# Fitting a helical minibinder to a Citrus repeat protein

The surface this binder covers runs across a row of helices and their connecting loops, where aromatic and aliphatic patches lie among lysines and arginines. It belongs to the pentacotripeptide-repeat region of a PRORP domain-containing protein from Citrus. The binder, 72 residues long, lays two helices against it.

Target sequence: MISRQIETLIQLSKTAHHHHQLPALFLKTSLDHNTYIISRFILTSLPISLHFTRSLFNNVMPPLFAYNTLIRAYAKTSCSIESIKLFDEMLKTGLRPDNLTYPFVVKASDQCLLIGVGGSVHSLIFKVGLHSDKYIGNTLLRMYAACKEIDFAKALFDEMPE

Starting binder: MTRKERIIQFAKNMVEETEEEYEFYKKEFEEKKSKGLLSEEEILAYEYYVSQYKDMFENAKEFYEELLEQLQ

In silico complex, binder last:
């Protein structure tokens, strides 16, 4: 298999001075479409550098798994608007968000105080049948409270399942 | 109970449920990994789920703590 190639690429990803070489190496080896390789690089490079990880992500065909990972990572930083941008990109590529996607998109909307985006995400959650998910509901509740939409927070809670 | 009190209790329950899910995935990963029962792909999947549920637990805890601060 390609285990040694994978390990070499991982070692290169751990140092910033090899940053711009990895996209070209991926294209040479046709690894930019391999879901396993992409996922391994995303997960191993993320603790080292979010910036480097994003650059790698931009140069491959990322799976849902990679989108969910970066959306979550950005939602934990001051750059949470990037989570919203990634969510929009995901929808444009035809990938379907799942129950692991929506909590952190909602969290990002909360942090950016973008209630309009949060409301649109809430409508999509309802349309896809995830409105009864208690964790997603808890995240939506926090978002509406943080954006000072108290009436929406109360109405949401009154409709949430026990 | 008032609506505010019910919201606080709901947030507390979410902390407990997410902590249980995080500990479940973490324990299962550690056990199976130590026994050599996981492929490289399965290790990646477990790392994904463990990190995901850890962050979900921490977020639920943050919200609950915010609600408690309003009572002090």
């Amino acid at each position: 298999m390609i285990s040694r190639q994978i390990e070499t690429l991982i070692q290169l990803s751990k140092t910033a001075h090899h940053h711009h070489q990895l996209p070209a190496l991926f294209l040479k080896t046709s690894l930019d479409h391999n879901t396993y390789i992409i996922s391994r690089f995303i997960l191993t490079s993320l603790p080292i550098s979010l910036h480097f990880t994003r650059s790698l992500f931009n140069n491959v065909m990322p799976p849902l798994f990679a989108y969910n990972t970066l959306i979550r990572a950005y939602a934990k930083t001051s750059c949470s608007i990037e989570s919203i941008k990634l969510f929009d990109e995901m929808l444009k590529t035809g990938l379907r968000p799942d129950n692991l996607t929506y909590p952190f998109v909602v969290k990002a909307s909360d942090q950016c105080l973008l209630i309009g985006v949060g409301g649109s995400v809430h409508s999509l959650i309802f349309k896809v049948g995830l409105h009864s998910d208690k964790y997603i509901g808890n995240t939506l509740l926090r978002m509406y409270a943080a954006c000072k939409e108290i009436d929406f927070a109360k109405a949401l809670f009154d409709e949430m399942p026990e | 109970m008032t609506r505010k009190e019910r919201i606080i209790q709901f947030a507390k329950n979410m902390v407990e449920e997410t902590e249980e899910e995080y500990e479940f995935y973490k324990k299962e990963f550690e056990e199976k990994k130590s026994k050599g029962l996981l492929s490289e792909e399965e290790i990646l999947a477990y790392e994904y789920y463990v990190s995901q549920y850890k962050d979900m637990f921490e977020n639920a805890k943050e919200f609950y703590e915010e609600l408690l601060e309003q009572l002090q």

Each step makes mutations in the parent, the best design so far, and is compared with it. Every gain, loss and neutral effect here, like every structure, is a computational estimate rather than a measurement.

## L to M at position 44, F to Y at position 63

On the binder's second helix, L44 rests against target Y36, R40 and L43, and F63 against target N138, L141 and R142. What do a more flexible chain and an added hydroxyl do?

The variant ranks far worse, and the parent stays. It cannot be placed reliably on the target, so contacts offer no explanation.

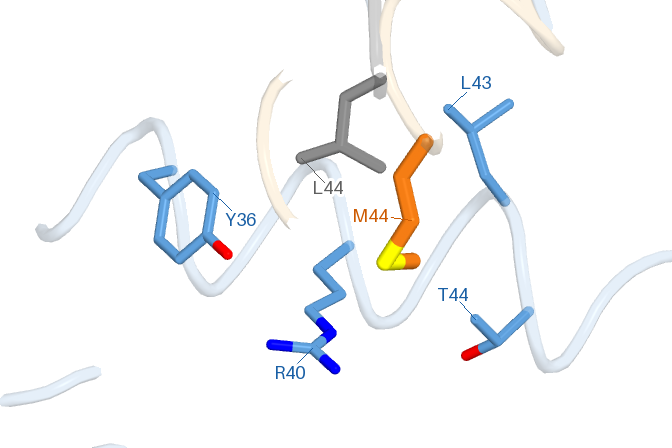
L to M at position 44, with the variant laid onto the parent's pose: old side chain in gray, new in orange, and target Y36, R40, L43 and T44 in blue. Only one of the repeated predictions is pictured each time, with dashes for its possible hydrogen bonds; only those that persist from model to model count as bonds in the text.

## M to A at position 14, S to A at position 51

Binder M14, on the first helix, touches target K134, Y135 and N138, while S51, on the second, hydrogen-bonds to target R72. What happens when both shrink?

The pair is predicted to boost binding and is carried forward. A14 keeps the N138 contact and A51 only grazes R72. Elsewhere, binder R6, Y53 and N59 gain contacts with target E162, L100 and R142, respectively. Smaller side chains may let the helices settle differently.

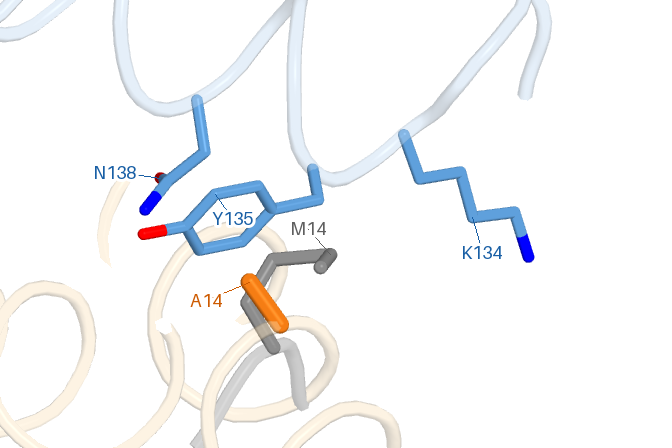
M to A at position 14, beside target K134, Y135 and N138.

## R to N at position 3, F to Y at position 10

On the first helix, R3 forms a salt bridge with target D158, and F10 lies against target K134, N138 and M160. How does losing a charge while adding a hydroxyl play out?

The design ranks about level with the parent, which is retained. N3 merely brushes target K154, whereas Y10 hydrogen-bonds to the K134 backbone and also reaches target G137 and L141. A loss and a gain may cancel.

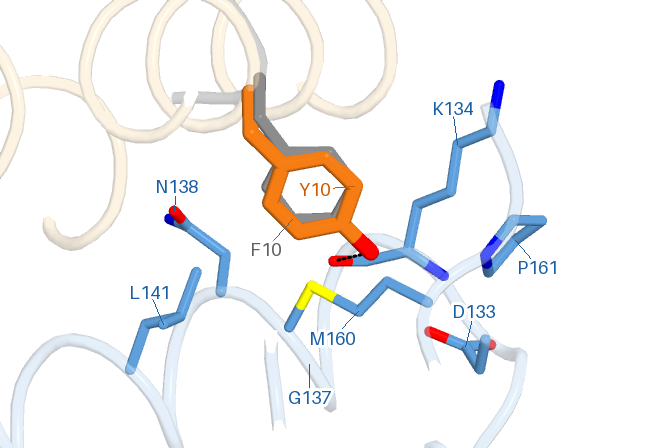
F to Y at position 10, among target K134, G137, N138, L141 and M160.

## I to V at position 7, E to K at position 41

Binder I7 touches target L141 and F157, and binder E41 leans on target Y36. Do a trimmed side chain and a reversed charge matter?

They are predicted to be harmless, but are not kept. V7 holds on to F157 alone, and K41 still meets Y36, a contact that seems indifferent to charge.

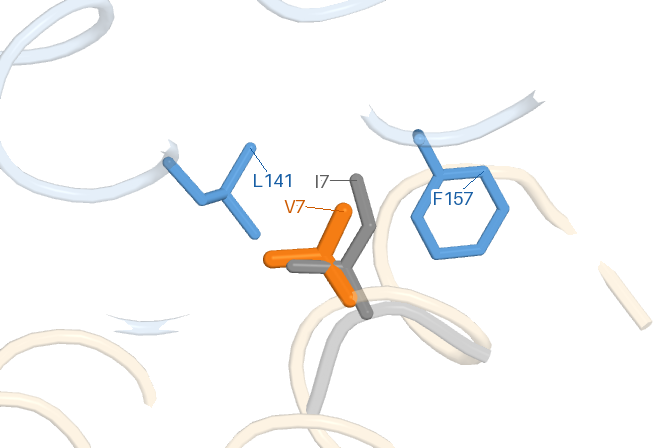
I to V at position 7, with target L141 and F157.

## I to M at position 7, N to D at position 59, F to Q at position 63

Binder I7 sits by target L141 and F157. On the second helix, N59 hydrogen-bonds to target K107 and, through its backbone, R142, while F63 covers target N138, L141 and R142. How does a more polar set fare?

This variant scores above the parent and replaces it. M7 stays on F157. D59 forms salt bridges with K107 and R142 and a hydrogen bond to target Y135, and Q63 hydrogen-bonds to target N138 and T139. An acid and an amide plausibly suit this basic, polar patch, though no mutation is tested alone.

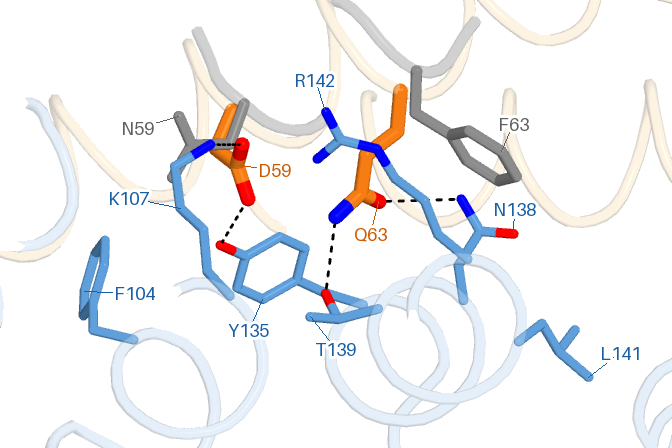
N to D at position 59 and F to Q at position 63, facing target K107, Y135, N138, T139 and R142.

## F to Y at position 10, Q to S at position 52

Binder F10 now contacts target K134, N138, F157 and M160. Binder Q52 hydrogen-bonds to target R72 and the backbone of target L100. What comes of a hydroxyl at each site?

The design is predicted to bind more tightly and becomes the parent. Y10 has the same neighbors, and S52 still bonds to R72 and touches L100, without the backbone bond. These contacts do not explain the gain.

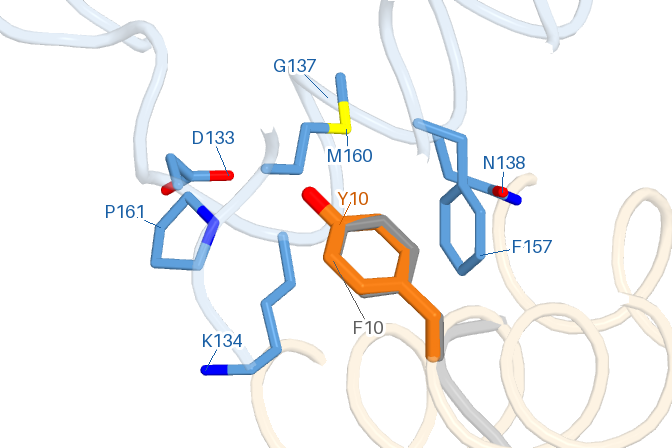
F to Y at position 10, near target K134, N138, F157 and M160.

## L to I at position 44, A to Y at position 45, Q to L at position 70

Binder L44 nestles among target Y36, S39, R40, L43 and F65, while binder A45 and Q70 have no lasting target contact. Does more hydrophobic surface make a difference?

The ranking hardly moves, so the parent stands. Y45 reaches F65, I44 loses S39 and L43, and L70 stays off the interface. The new ring may simply offset the lost packing.

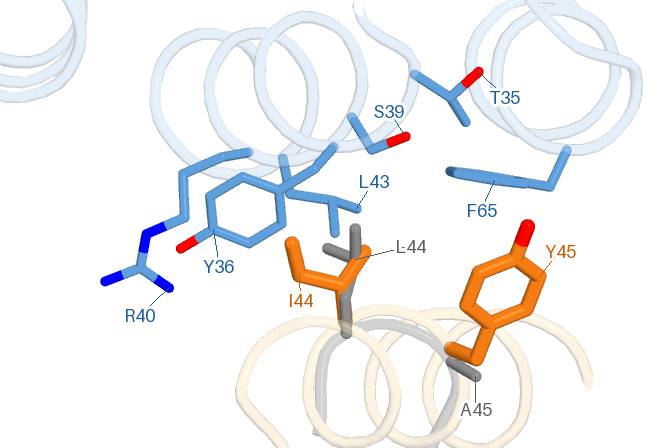
L to I at position 44 and A to Y at position 45, by target Y36, S39, R40, L43 and F65.

## N to D at position 13, L to I at position 44

Binder N13 touches target K134, and binder L44 fills the patch around target Y36 and F65. What does an acid beside the lysine bring, together with a differently branched chain?

The predicted effect is neutral, and neither mutation is adopted. D13 gains a salt bridge to K134, while I44 again loses target S39 and L43. Binder E17 already pairs with that lysine, so another acid may add little.

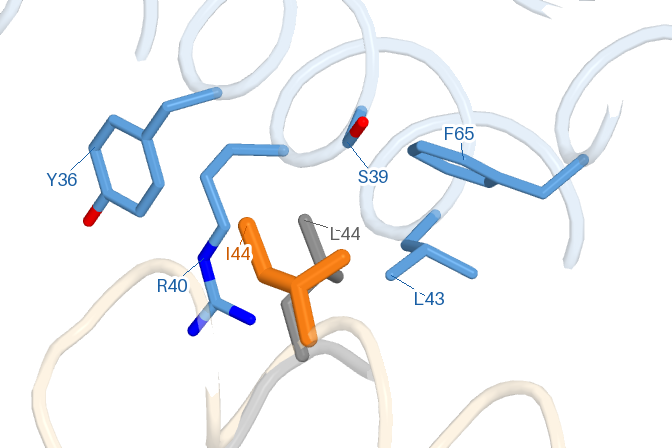
L to I at position 44, with target Y36, S39, R40, L43 and F65.

## E to L at position 23, E to D at position 31, E to D at position 40

Binder E23 and E31 make no regular contact with the target, and binder E40 rests on target Y36. How much do these glutamates matter?

Replacing them is predicted to be harmless, and the parent continues. L23 and D31 remain out of contact and D40 still reaches Y36, which probably accounts for the tie.

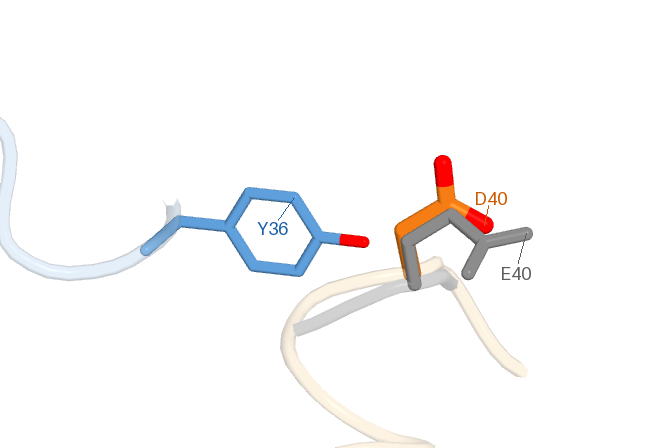
E to D at position 40, next to target Y36.

## E to D at position 40, L to I at position 44

Binder E40 and L44, a helical turn apart, share target Y36. What if they change together?

The variant scores level with the parent and is set aside. Both new residues keep Y36, but I44 loses target L43, and binder E47 loses its salt bridge to target R40. Those two contacts appear dispensable here.

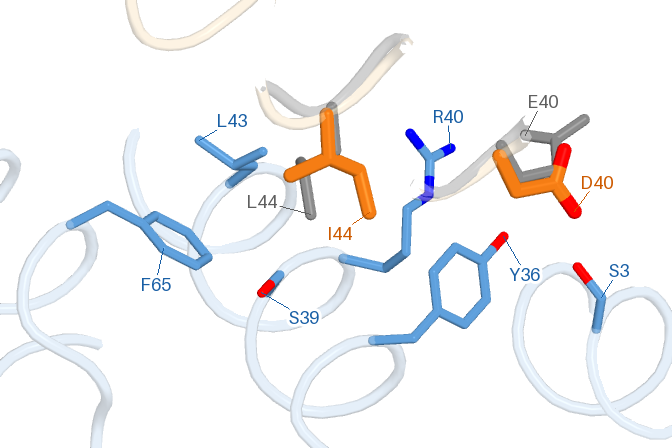
L to I at position 44 and E to D at position 40, against target Y36, S39, R40, L43 and F65.

## N to D at position 13, M to I at position 56

Binder N13 lies beside target K134, and binder M56 against the rings of target F104 and Y135. How do an acid and a stiffer hydrophobic chain compare?

Predicted binding is about unchanged, leaving the parent in place. D13 again pairs with K134, and I56 keeps both rings and adds target P103. Isoleucine seems an adequate substitute, although some first-helix contacts lapse.

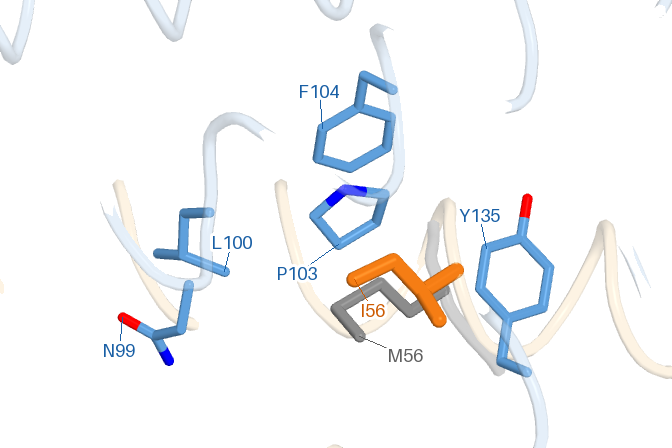
M to I at position 56, among target P103, F104 and Y135.

## R to I at position 3, M to F at position 56

Binder R3 touches target K154 and F157 and pairs with target D158, while binder M56 meets target F104 and Y135. What follows from making both more hydrophobic?

The mutations are predicted to diminish binding and are dropped. I3 keeps only F157, and binder R6 also loses its D158 bridge. F56 adds target L100 and P103. The lost charge or the bulkier ring could be responsible.

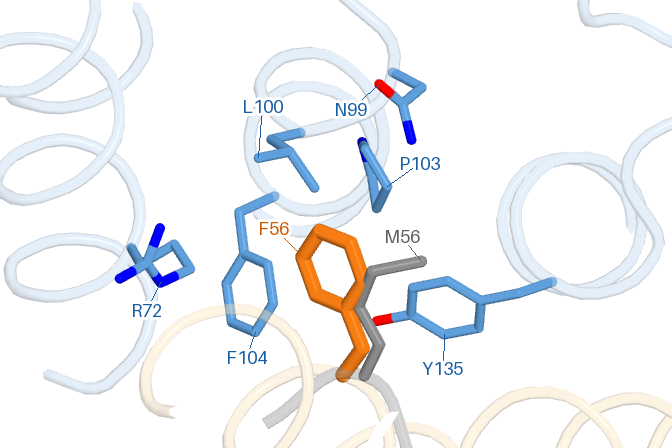
M to F at position 56, with target L100, P103, F104 and Y135.

## N to I at position 13, L to T at position 44

Polar binder N13 adjoins target K134, and nonpolar binder L44 sits by target Y36, L43 and F65. What if they swap character?

The result scores below the parent and is discarded. I13 still touches K134, and T44 loses L43. Isoleucine at 44 loses that contact without penalty, so threonine's smaller, more polar side chain, or the mutation at 13, is a likelier cause.

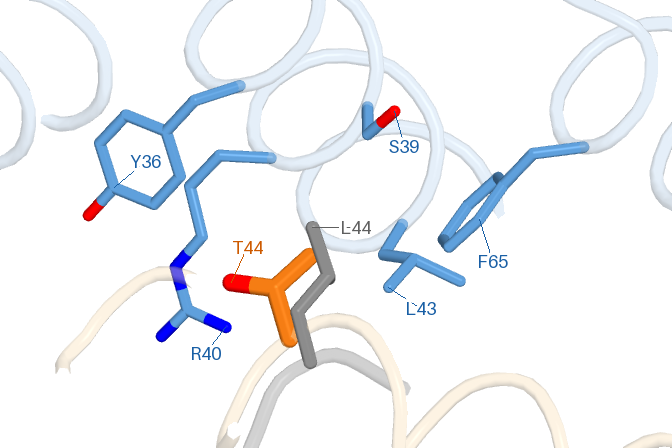
L to T at position 44, beside target Y36, S39, R40, L43 and F65.

## R to V at position 3, M to Y at position 7, E to D at position 17

Along the first helix, R3 pairs with target D158, M7 touches target F157, and E17 pairs with target K134. How does the helix take a change at each?

This design is predicted to bind more weakly, so the parent remains. Both salt bridges disappear, Y7 trades F157 for target L141, and D17 sits near target D133. Lost attraction and repulsion between acids may both contribute.

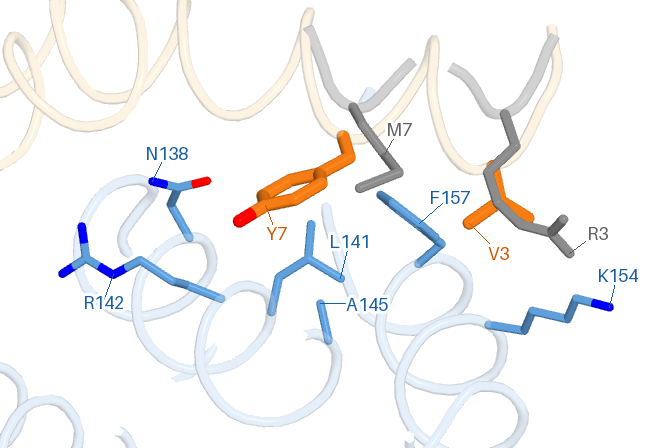
R to V at position 3 and M to Y at position 7, with the parent laid onto the new pose, near target L141, K154 and F157.

## N to D at position 13, A to W at position 14, D to Q at position 55

Binder N13 and A14 border target K134, with A14 also on target Y135. Binder D55 forms salt bridges with target R72 and K76. What do a large ring and a relocated charge do?

They are predicted to be harmful and are not kept. The binder shifts: W14 meets target P103, T139, R142 and M143, D13 just skims R142, and Q55 keeps its neighbors without the salt bridges. Since D13 is tolerated earlier, bulk at 14 or lost charge at 55 is the likelier problem.

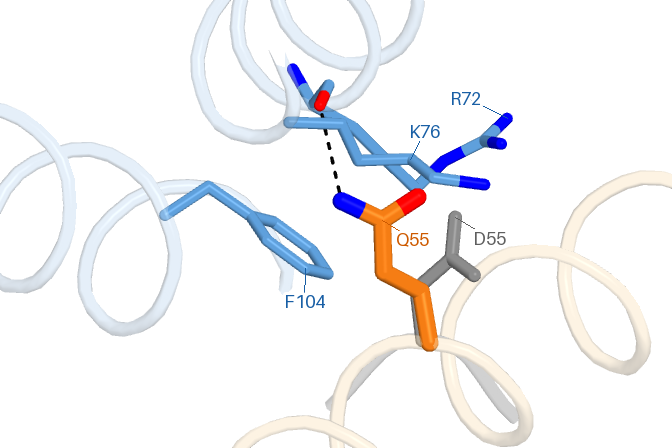
D to Q at position 55, with the parent laid onto the new pose, by target R72, K76 and F104.

## R to I at position 6, Y to K at position 49

Binder R6 lies on target F157 and pairs with target D158, while binder Y49 covers target L100. What happens when a positive charge moves from one helix to the other?

The variant scores far below the parent and goes no further. I6 keeps F157 but cannot form a salt bridge, K49 has no stable partner, and binder Y10 loses target K134 and N138. Losing anchors on both helices may loosen the fit.

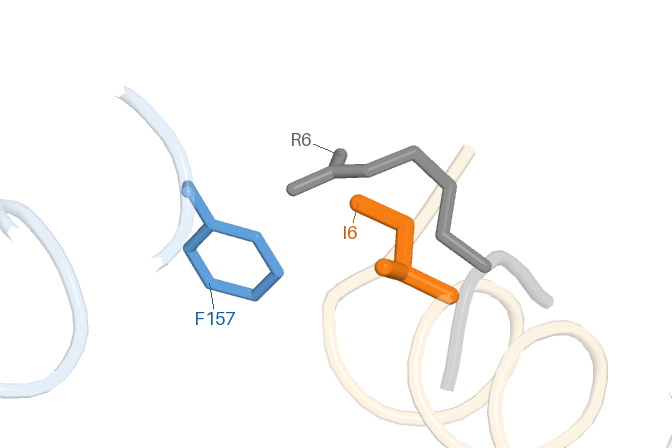
R to I at position 6, with the parent laid onto the new pose, beside target F157.

## Y to I at position 10, E to N at position 17

Binder Y10 spans target K134, N138, F157 and M160, and binder E17 pairs with that same lysine. What is the effect of removing the ring and the charge?

The design ranks worse, and the parent holds. I10 loses K134, and N17 touches it without a salt bridge. Binder R3 and R6 also lose their bridges to target D158, suggesting a poorer fit along the first helix.

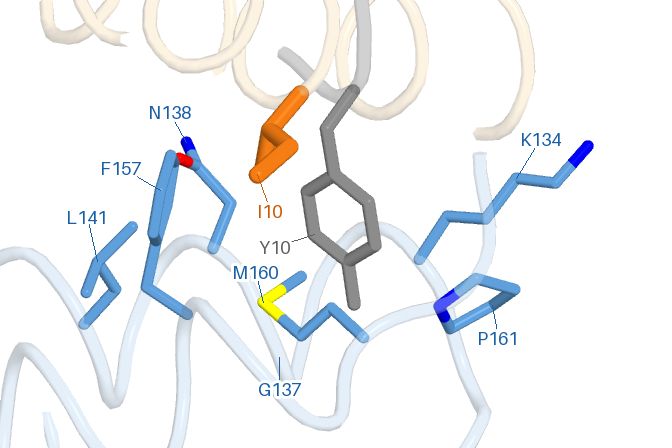
Y to I at position 10, among target K134, N138, F157 and M160.

## R to M at position 6, Y to W at position 10

Binder R6 and Y10 both touch target F157, and R6 also pairs with target D158. How do a neutral chain and a larger ring fare?

Predicted binding is much weaker, and the pair is rejected. M6 keeps F157 without the salt bridge, while W10 gains target G137 and L141 but leaves F157. Either the missing charge or the ring's size could explain the drop.

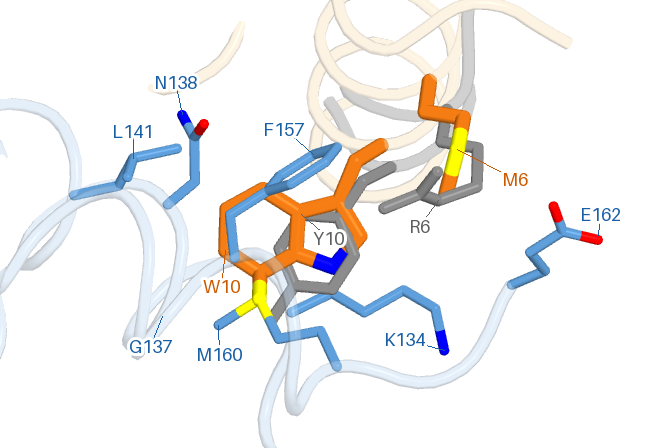
Y to W at position 10 and R to M at position 6, near target K134, G137, N138, L141, F157 and M160.

## The resulting design

The best design comes from the sixth step and ranks far better than the start, with a confidently predicted interface. Its new residues are M7, Y10, A14, A51, S52, D59 and Q63.

Final binder: MTRKERMIQYAKNAVEETEEEYEFYKKEFEEKKSKGLLSEEEILAYEYYVASYKDMFEDAKEQYEELLEQLQ

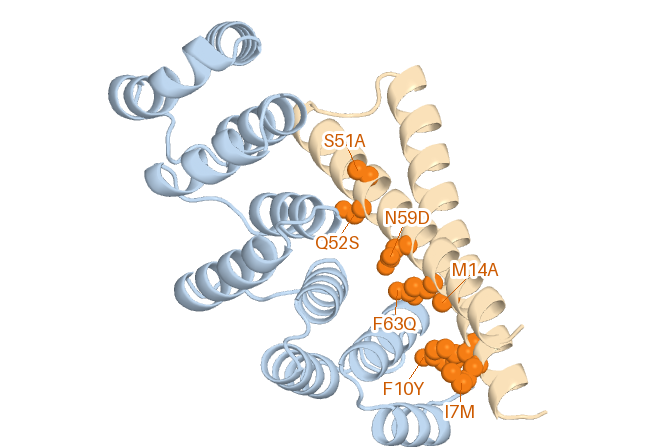
The final complex, with the target in pale blue, the binder in pale orange and side chains that differ from the start as orange spheres.

## What this target wants from a binder

On the first helix, the predictions favor arginines near target F157 and D158, especially at position 6: both variants that replace it fall sharply, though each carries another mutation. They also favor an aliphatic chain at 7, tyrosine or phenylalanine at 10, a small residue at 14, and glutamate at 17 to reach target K134.

On the second helix, they favor leucine or isoleucine at 44 and methionine or isoleucine at 56, each against target aromatic rings. The best design keeps tyrosines at 48, 49 and 53 around target L100, with small residues at 51 and 52. Its acids at 55 and 59 complement target R72, K76 and K107, and glutamine at 63 bonds to target N138 and T139.

Because the mutations come in groups, the warnings are inferences: avoid stripping these charges, placing tryptophan at 10 or 14, or putting threonine at 44 or lysine at 49. Matching charge and size appears to matter more in these predictions than touching more of the target.